The target is an SRPBCC family protein from Bacillales: MKELGVYRFEEIIEVPIKDLFDYLNKDEHVLKWNSMIVENIYEGSEDDIGEGSIVTTVQKIDKKVYSFEAELIEYKPPYRATMKTKTKEGTSITRYRLTPVGNSTKLEVEASLIPSNWFYKILVKLTGWASKYVFDEQYKNFVTYVYEQENSIDEASNKNPQKEYMNS

The starting binder is a nanobody, numbered sequentially along its chain: EVQLQESGGGLVQAGGSLRLSCAASGSTSSIVVMGWYRQAPGKQREVVAVISDRGSTYYVDSVKGRFTISRDNAKNTVYLQMNSLKPEDTAVYYCNVIKLPGHFFEEWGKGTLVTVSS

This is the structural model for those sequences.
């Protein structure tokens, strides 16, 4: 089946690229901004991930818990990450692309689906508005989380810049 | 969780009409698609018609022009008007809803039997 675009997000976020990549991909952050994810289970540790790694993501949606196996088919920190997940509706592909813009970062997110059958292809087309709404809320929560973290860091360091180097 | 209650099935002669209804209750706020599927004896369950929360529809080719799907969003109810019924339409008809927080979640009714005699 042909790959269908489901969602695209693009925003310049006032955070350096390495920090933004960590906010987007590290569990210490992901589990806070993405309310659906309960845990991620790695083939080893999170620090060992790379291209070809499989992560089992455990999600709670409504009152039900689901597990999905996500394959990391592209992993080039801090610039790119691509996840491929098999679901009943098809193969879901999420592509993250980060580009430096001065001291800020342009984040591009592309979500797509290779439908498992012609009916799920029709459903993707029928649900585009609702899918956009759900994804827009998810990435709005991400952006809000990022700026909340940056404000907390700024507040901690603003009154004594030297204390920042002492590691508390 | 969504609870689905179908009604309107029964026995009808070829050329006749039936109207199916399905009311959704419970956790209905994220329902984006409602629809009807059917399963004839010895066959796999197949889609008949679906309708989005914005009124966009899809029909399987074998029922186009004969069946009409509609929904009342305020009542979370979907209807299937079945006209010009044929013996080939004989099946158990299932109500289905799709919720969309992240990926497709489907909830199913228990089904209602439609029998079309020749």
């Amino acid at each position: 089946m042909k790959e269908l675009g489901v969602y695209r997000f693009e925003e310049i976020i006032e955070v350096p690229i390495k920090d933004l990549f960590d906010y987007l991909n590290k569990d210490e952050h992901v589990l806070k901004w993405n309310s659906m994810i309960v845990e991620n289970i790695y083939e080893g540790s999170e620090d060992d991930i790379g291209e070809g790694s499989i992560v089992t993501t455990v999600q709670k949606i409504d009152k039900k818990v689901y597990s999905f196996e996500a394959e990391l088919i592209e992993y080039k920190p801090p610039y790119r990450a691509t996840m491929k997940t098999k679901t009943k509706e098809g193969t879901s592909i999420t592509r993250y692309r980060l580009t430096p813009v001065g001291n800020s970062t342009k984040l591009e997110v592309e979500a797509s689906l290779i439908p498992s059958n012609w009916f799920y292809k029709i459903l993707v087309k029928l649900t585009g508005w609702a899918s956009k709404y759900v994804f827009d809320e998810q990435y709005k929560n991400f952006v809000t989380y990022v700026y909340e973290q940056e404000n907390s860091i700024d507040e901690a360091s603003n009154k004594n810049p030297q204390k920042e180097y002492m590691n508390s | 969780e969504v609870q689905l209650q179908e009604s309107g099935g029964g026995l009808v002669q070829a050329g006749g009409s039936l109207r199916l209804s399905c009311a959704a209750s419970g956790s209905t706020s994220s329902i984006v698609v409602m629809g009807w599927y059917r399963q004839a004896p010895g066959k796999q369950r197949e889609v008949v018609a679906v309708i989005s929360d914005r009124g966009s529809t899809y029909y399987v080719d074998s029922v186009k022009g004969r069946f009409t799907i509609s929904r009342d969003n305020a009542k979370n109810t979907v209807y299937l008007q079945m006209n010009s019924l044929k013996p080939e339409d004989t099946a158990v008809y299932y109500c289905n809803v799709i919720k969309l927080p992240g990926h497709f979640f489907e909830e199913w009714g228990k089904g209602t039997l439609v029998t079309v005699s020749s």

All structures and outcomes here are computed predictions, not measurements.

The first trial changes the binder's CDR3: P to L at position 101, F to D at 104 and E to Y at 107. P101 touches the target's I61, F104 meets its E89, Y120, L123, V124 and T127, and E107 pairs with its K64. Is this a predicted gain in affinity? No, predicted affinity falls sharply, and no reliable pose emerges. Putting a charge among largely hydrophobic neighbors may be costly, but no substitution is isolated.

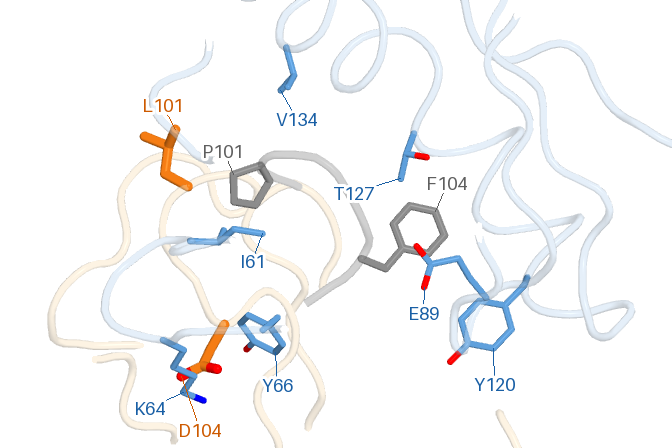
F104D and P101L, overlaid on the earlier pose near the target's I61, E89 and Y120, with old side chains gray, new ones orange and target residues blue. Dashes in these pictures mark polar contacts in a single prediction; a bond that most other predictions lack is treated as absent in the text.

The binder's F105, in CDR3, rests against the target's I61 and Y66. Is F to L at position 105 predicted to improve on the baseline? No, the two are roughly equal, and F105 stays. Leucine keeps both contacts, though the binder's F104 loses a backbone hydrogen bond to the target's E89. A ring seems optional here.

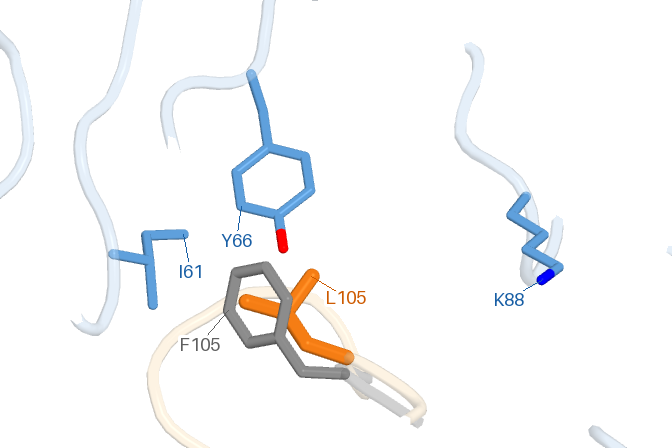
F105L beside the target's I61, Y66 and K88.

The binder's K99, in CDR3, forms a salt bridge with the target's D62. Would you expect K to W at position 99 to help engagement? No, it is predicted to hinder it. Tryptophan only grazes D62, probably a poor trade for a complementary charge.

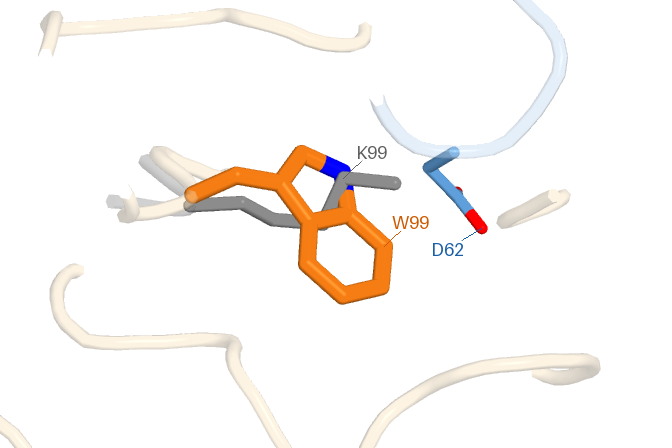
K99W beside the target's D62.

The binder's I98, in CDR3, touches the target's L123. Does I to L at position 98 improve or spoil predicted binding? It tends to spoil it. Leucine still meets L123 and the binder's H103 gains the target's E89, but the binder's V32 and L100 lose the target's A130 and S131, respectively. The different branching may displace neighboring residues.

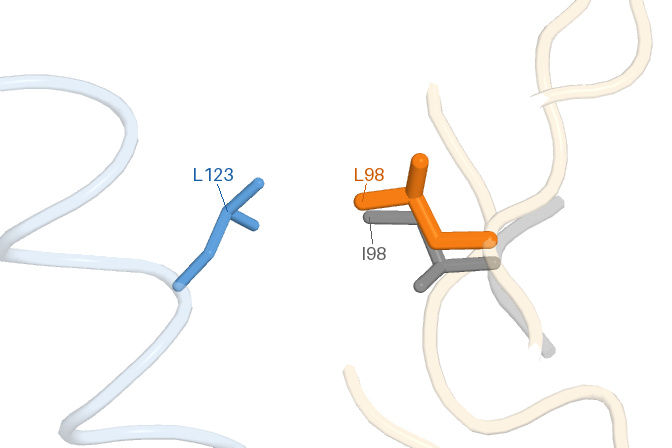
I98L beside the target's L123.

The next trial makes V to W at position 33 in CDR1, H to K at 103 and E to Q at 107. The old residues contact the target's L123, F68 and K64, respectively. Does modelled affinity rise? No, it drops steeply, leaving no trustworthy pose. Crowding, lost aromatic packing or the missing charge could each contribute.

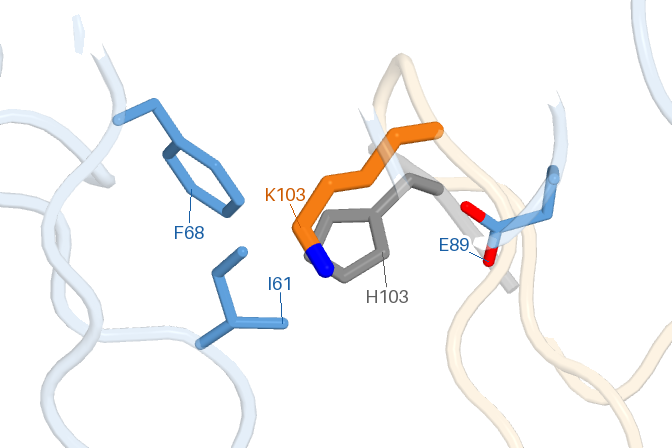
H103K with the target's I61, F68 and E89.

The binder's F104 lies against the target's helix at Y120, L123, V124 and T127, and hydrogen bonds through its backbone to the target's E89. Is F to S at position 104 a predicted improvement? No, it is a step backward. Serine merely brushes the target's T87, K88 and E89, and neighboring contacts rearrange. It is probably too small and polar to replace the ring.

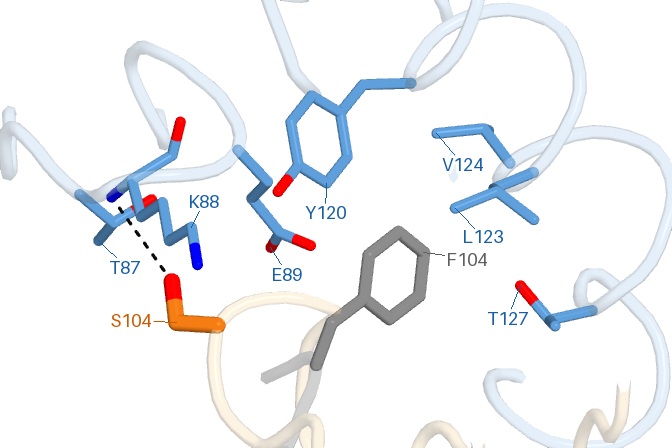
F104S with the target's E89, Y120, L123, V124 and T127.

Another trial combines D to T at position 53 in CDR2, P to R at 101 and E to D at 106. D53 grazes the target's W129, P101 touches its I61, and E106 bonds with its K88 and Y120. Should these help engagement? Yes, they are predicted to help, and all three enter the baseline. T53 settles against W129, R101 keeps I61 and adds a salt bridge to the target's D62, and D106 retains K88 but loses Y120. The added packing and charge pairing may contribute, though credit cannot be divided.

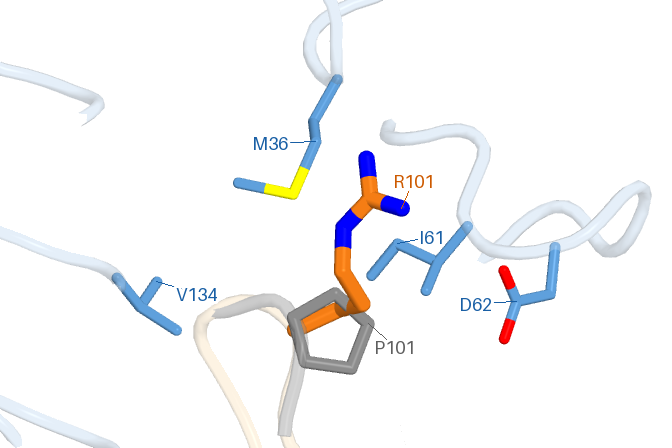
P101R with the target's M36, I61, D62 and V134.

The binder's S52, in CDR2, scarcely reaches the target's L126. Does S to T at position 52 improve or spoil modelled binding? It tends to improve it, and T52 is carried forward. Threonine makes fuller contact with L126, plausibly through its extra methyl group. Elsewhere, the binder's R101 gains the target's M36 but gives up the D62 salt bridge, and the binder's I98 and F104 loosen from the target's L123 and T127, respectively.

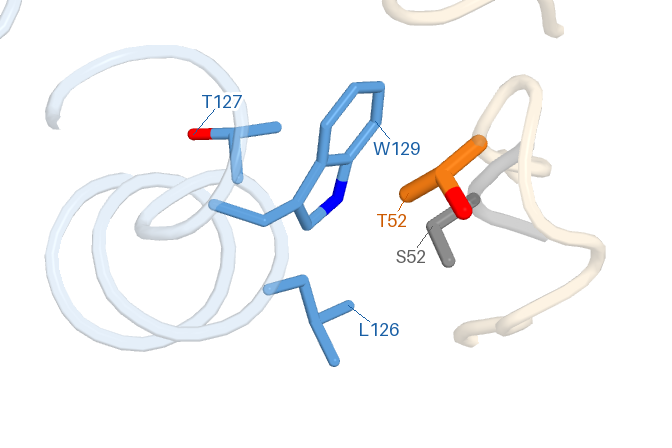
S52T with the target's L126, T127 and W129.

Next come Y to F at position 58 in CDR2, R to I at 101 and F to Y at 104. Y58 touches the target's F119 and I122, R101 its M36 and I61, and F104 its K88, E89, Y120, L123 and V124. Is affinity predicted to increase? No, the prediction is a decrease. F58 trades F119 for the target's W118, and I101 trades M36 for its D62. Y104 hydrogen bonds to the target's T127 but loses Y120 and the backbone bond to K88. The losses may outweigh the gains, with no single cause identifiable.

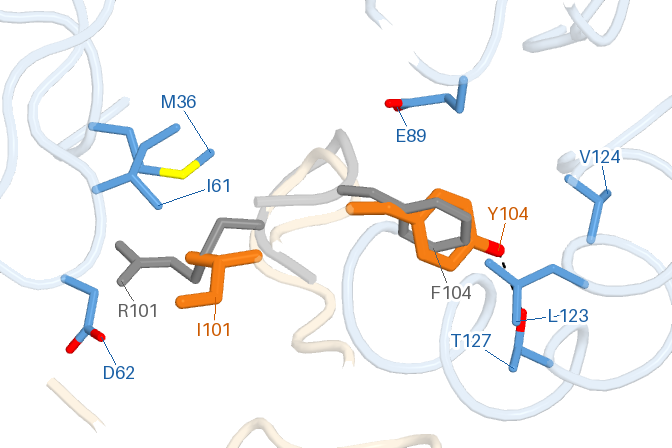
F104Y and R101I near the target's I61, D62, E89 and T127.

The binder's R101 lies against the target's M36 and I61. Is R to F at position 101 predicted to beat the baseline? No, they are about level, so R101 remains. Phenylalanine keeps both contacts and also touches the target's D62, suggesting that a positive charge is not essential here.

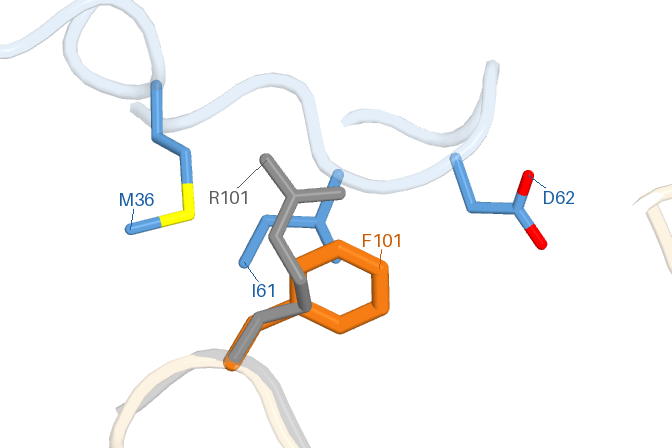
R101F with the target's M36, I61 and D62.

The binder's I98 now only skims the target's L123. Would you expect I to W at position 98 to help engagement? No, it should hinder it, according to the prediction. Tryptophan reaches the target's K88, F119, Y120 and L123, but the binder's Y58 loses F119 and its F104 loses Y120. As with leucine, the replacement may disturb its neighbors more than it adds.

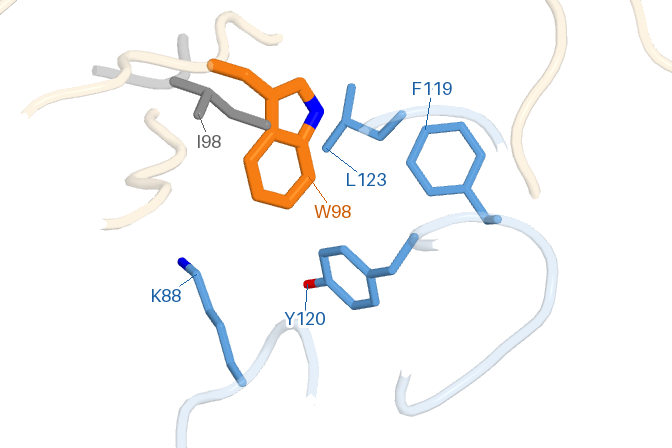
I98W with the target's K88, F119, Y120 and L123.

The binder's F105 now contacts the target's I61, Y66 and F68. Does F to Y at position 105 improve or spoil predicted binding? It seems to do neither, and the baseline stands. Tyrosine keeps all three contacts and hydrogen bonds to the target's Q59, perhaps gaining little over bonding with water.

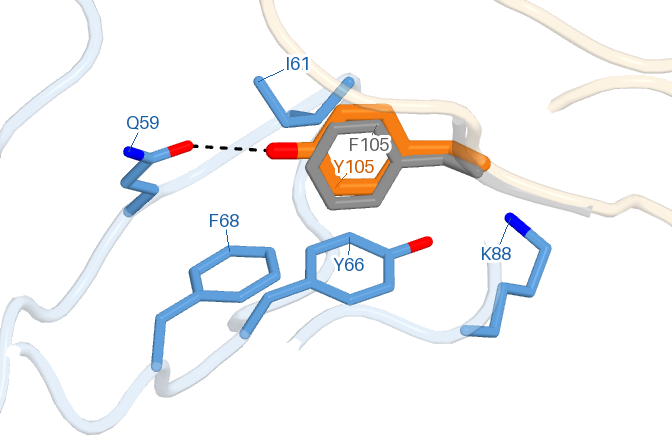
F105Y with the target's Q59, I61, Y66 and F68.

The binder's Y58 touches the target's F119 and I122. Is Y to I at position 58 a gain-of-affinity substitution in the prediction? Yes, predicted affinity improves, and I58 joins the baseline. Isoleucine adds the target's W118, L123 and L126, while the binder's S56 takes over from T52 against L126. A compact, branched side chain probably fits this hydrophobic helix face better than a flat ring.

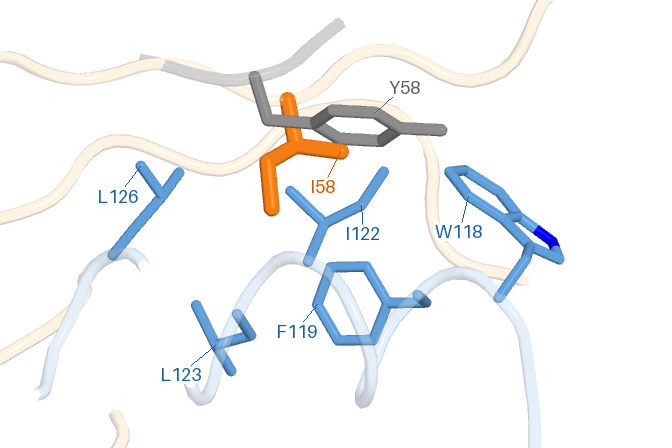
Y58I with the target's W118, F119, I122, L123 and L126.

A further trial makes R to G at position 54, I to K at 58 and L to F at 100. R54 rests on the target's W129, I58 on its W118, F119, I122, L123 and L126, and L100 on its A130 and S131. Is this predicted to surpass the baseline? No, it is a large step backward. F100 adds the target's V134 and F135, but G54 has no stable contact and K58 only grazes I122. The lost CDR2 packing probably dominates, though no substitution is tested alone.

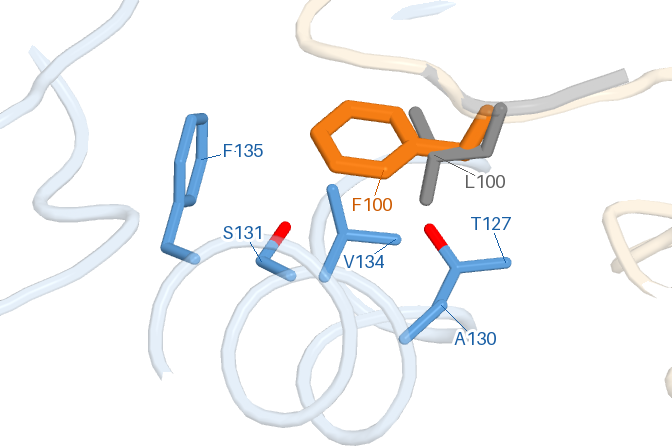
L100F with the target's A130, S131, V134 and F135.

Now take T to D at position 53, I to F at 58 and R to L at 101. T53 lightly touches the target's W129, I58 spans its helix from W118 to L126, and R101 meets its M36 and I61. Should engagement benefit? No, it is predicted to suffer badly. D53 has no lasting contact, F58 loses the target's L123 and L126, and L101 keeps only I61. Reduced packing is a plausible cause, but the substitutions cannot be separated.

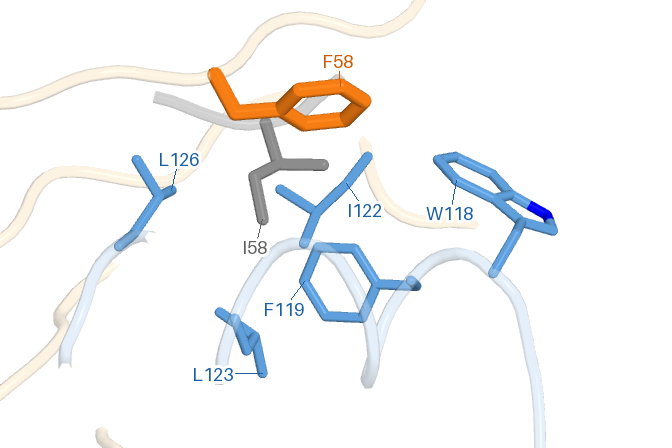
I58F with the target's W118, F119, I122, L123 and L126.

Consider S to L at position 56 in CDR2, F to L at 104 and F to Y at 105. S56 touches the target's L126, F104 its K88, E89, Y120, L123 and V124, and F105 its I61, Y66 and F68. Do these improve or spoil modelled binding? They tend to spoil it, and the baseline stays. L56 keeps L126 and Y105 again bonds to the target's Q59, while L104 loses L123 and V124. Since Y105 alone was neutral earlier, suspicion falls on the other two, especially the smaller side chain at 104.

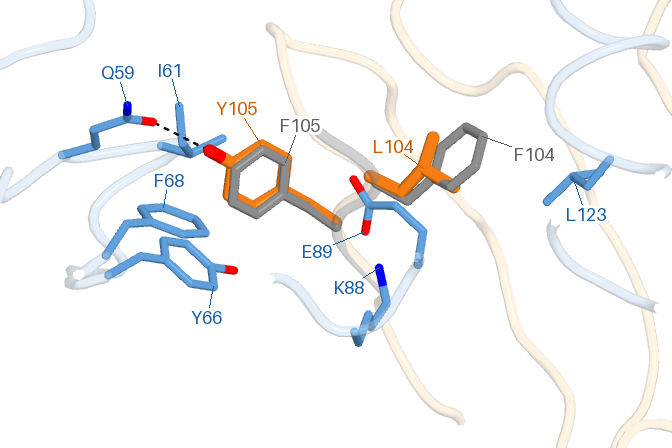
F104L and F105Y near the target's Q59, Y66, E89 and L123.

The best design, predicted to be far better than the start and with a confidently modelled interface, carries T52, T53, I58, R101 and D106: EVQLQESGGGLVQAGGSLRLSCAASGSTSSIVVMGWYRQAPGKQREVVAVITTRGSTIYVDSVKGRFTISRDNAKNTVYLQMNSLKPEDTAVYYCNVIKLRGHFFDEWGKGTLVTVSS

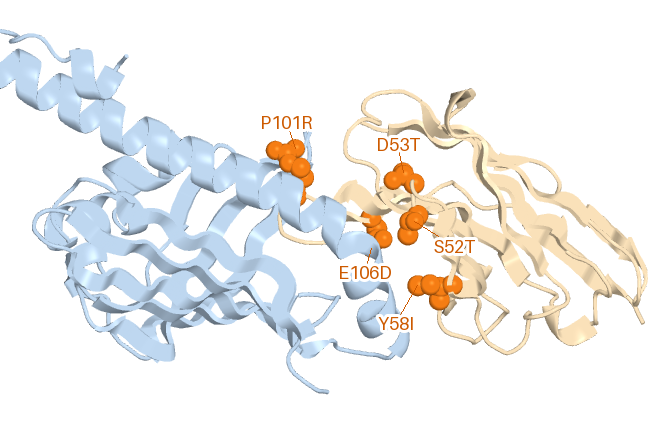
The final complex, with the target pale blue, the binder pale orange and the changed side chains as orange spheres.

The predictions favor a binder that covers the target's hydrophobic helix from W118 to L126, using isoleucine at binder position 58, threonine at 52 and phenylalanine at 104. They favor keeping I98 over leucine or tryptophan, and K99 for its salt bridge to the target's D62. The binder's R54 against the target's W129 and D106 against its K88 also support the interface, though neither was changed alone.

Binder position 101 accepts arginine or phenylalanine against the target's M36 and I61, and 105 accepts phenylalanine, tyrosine or leucine against its I61 and Y66. The predictions discourage a small polar residue at 104 and, less certainly, charges at 58 or 104 and added bulk that unsettles neighboring contacts.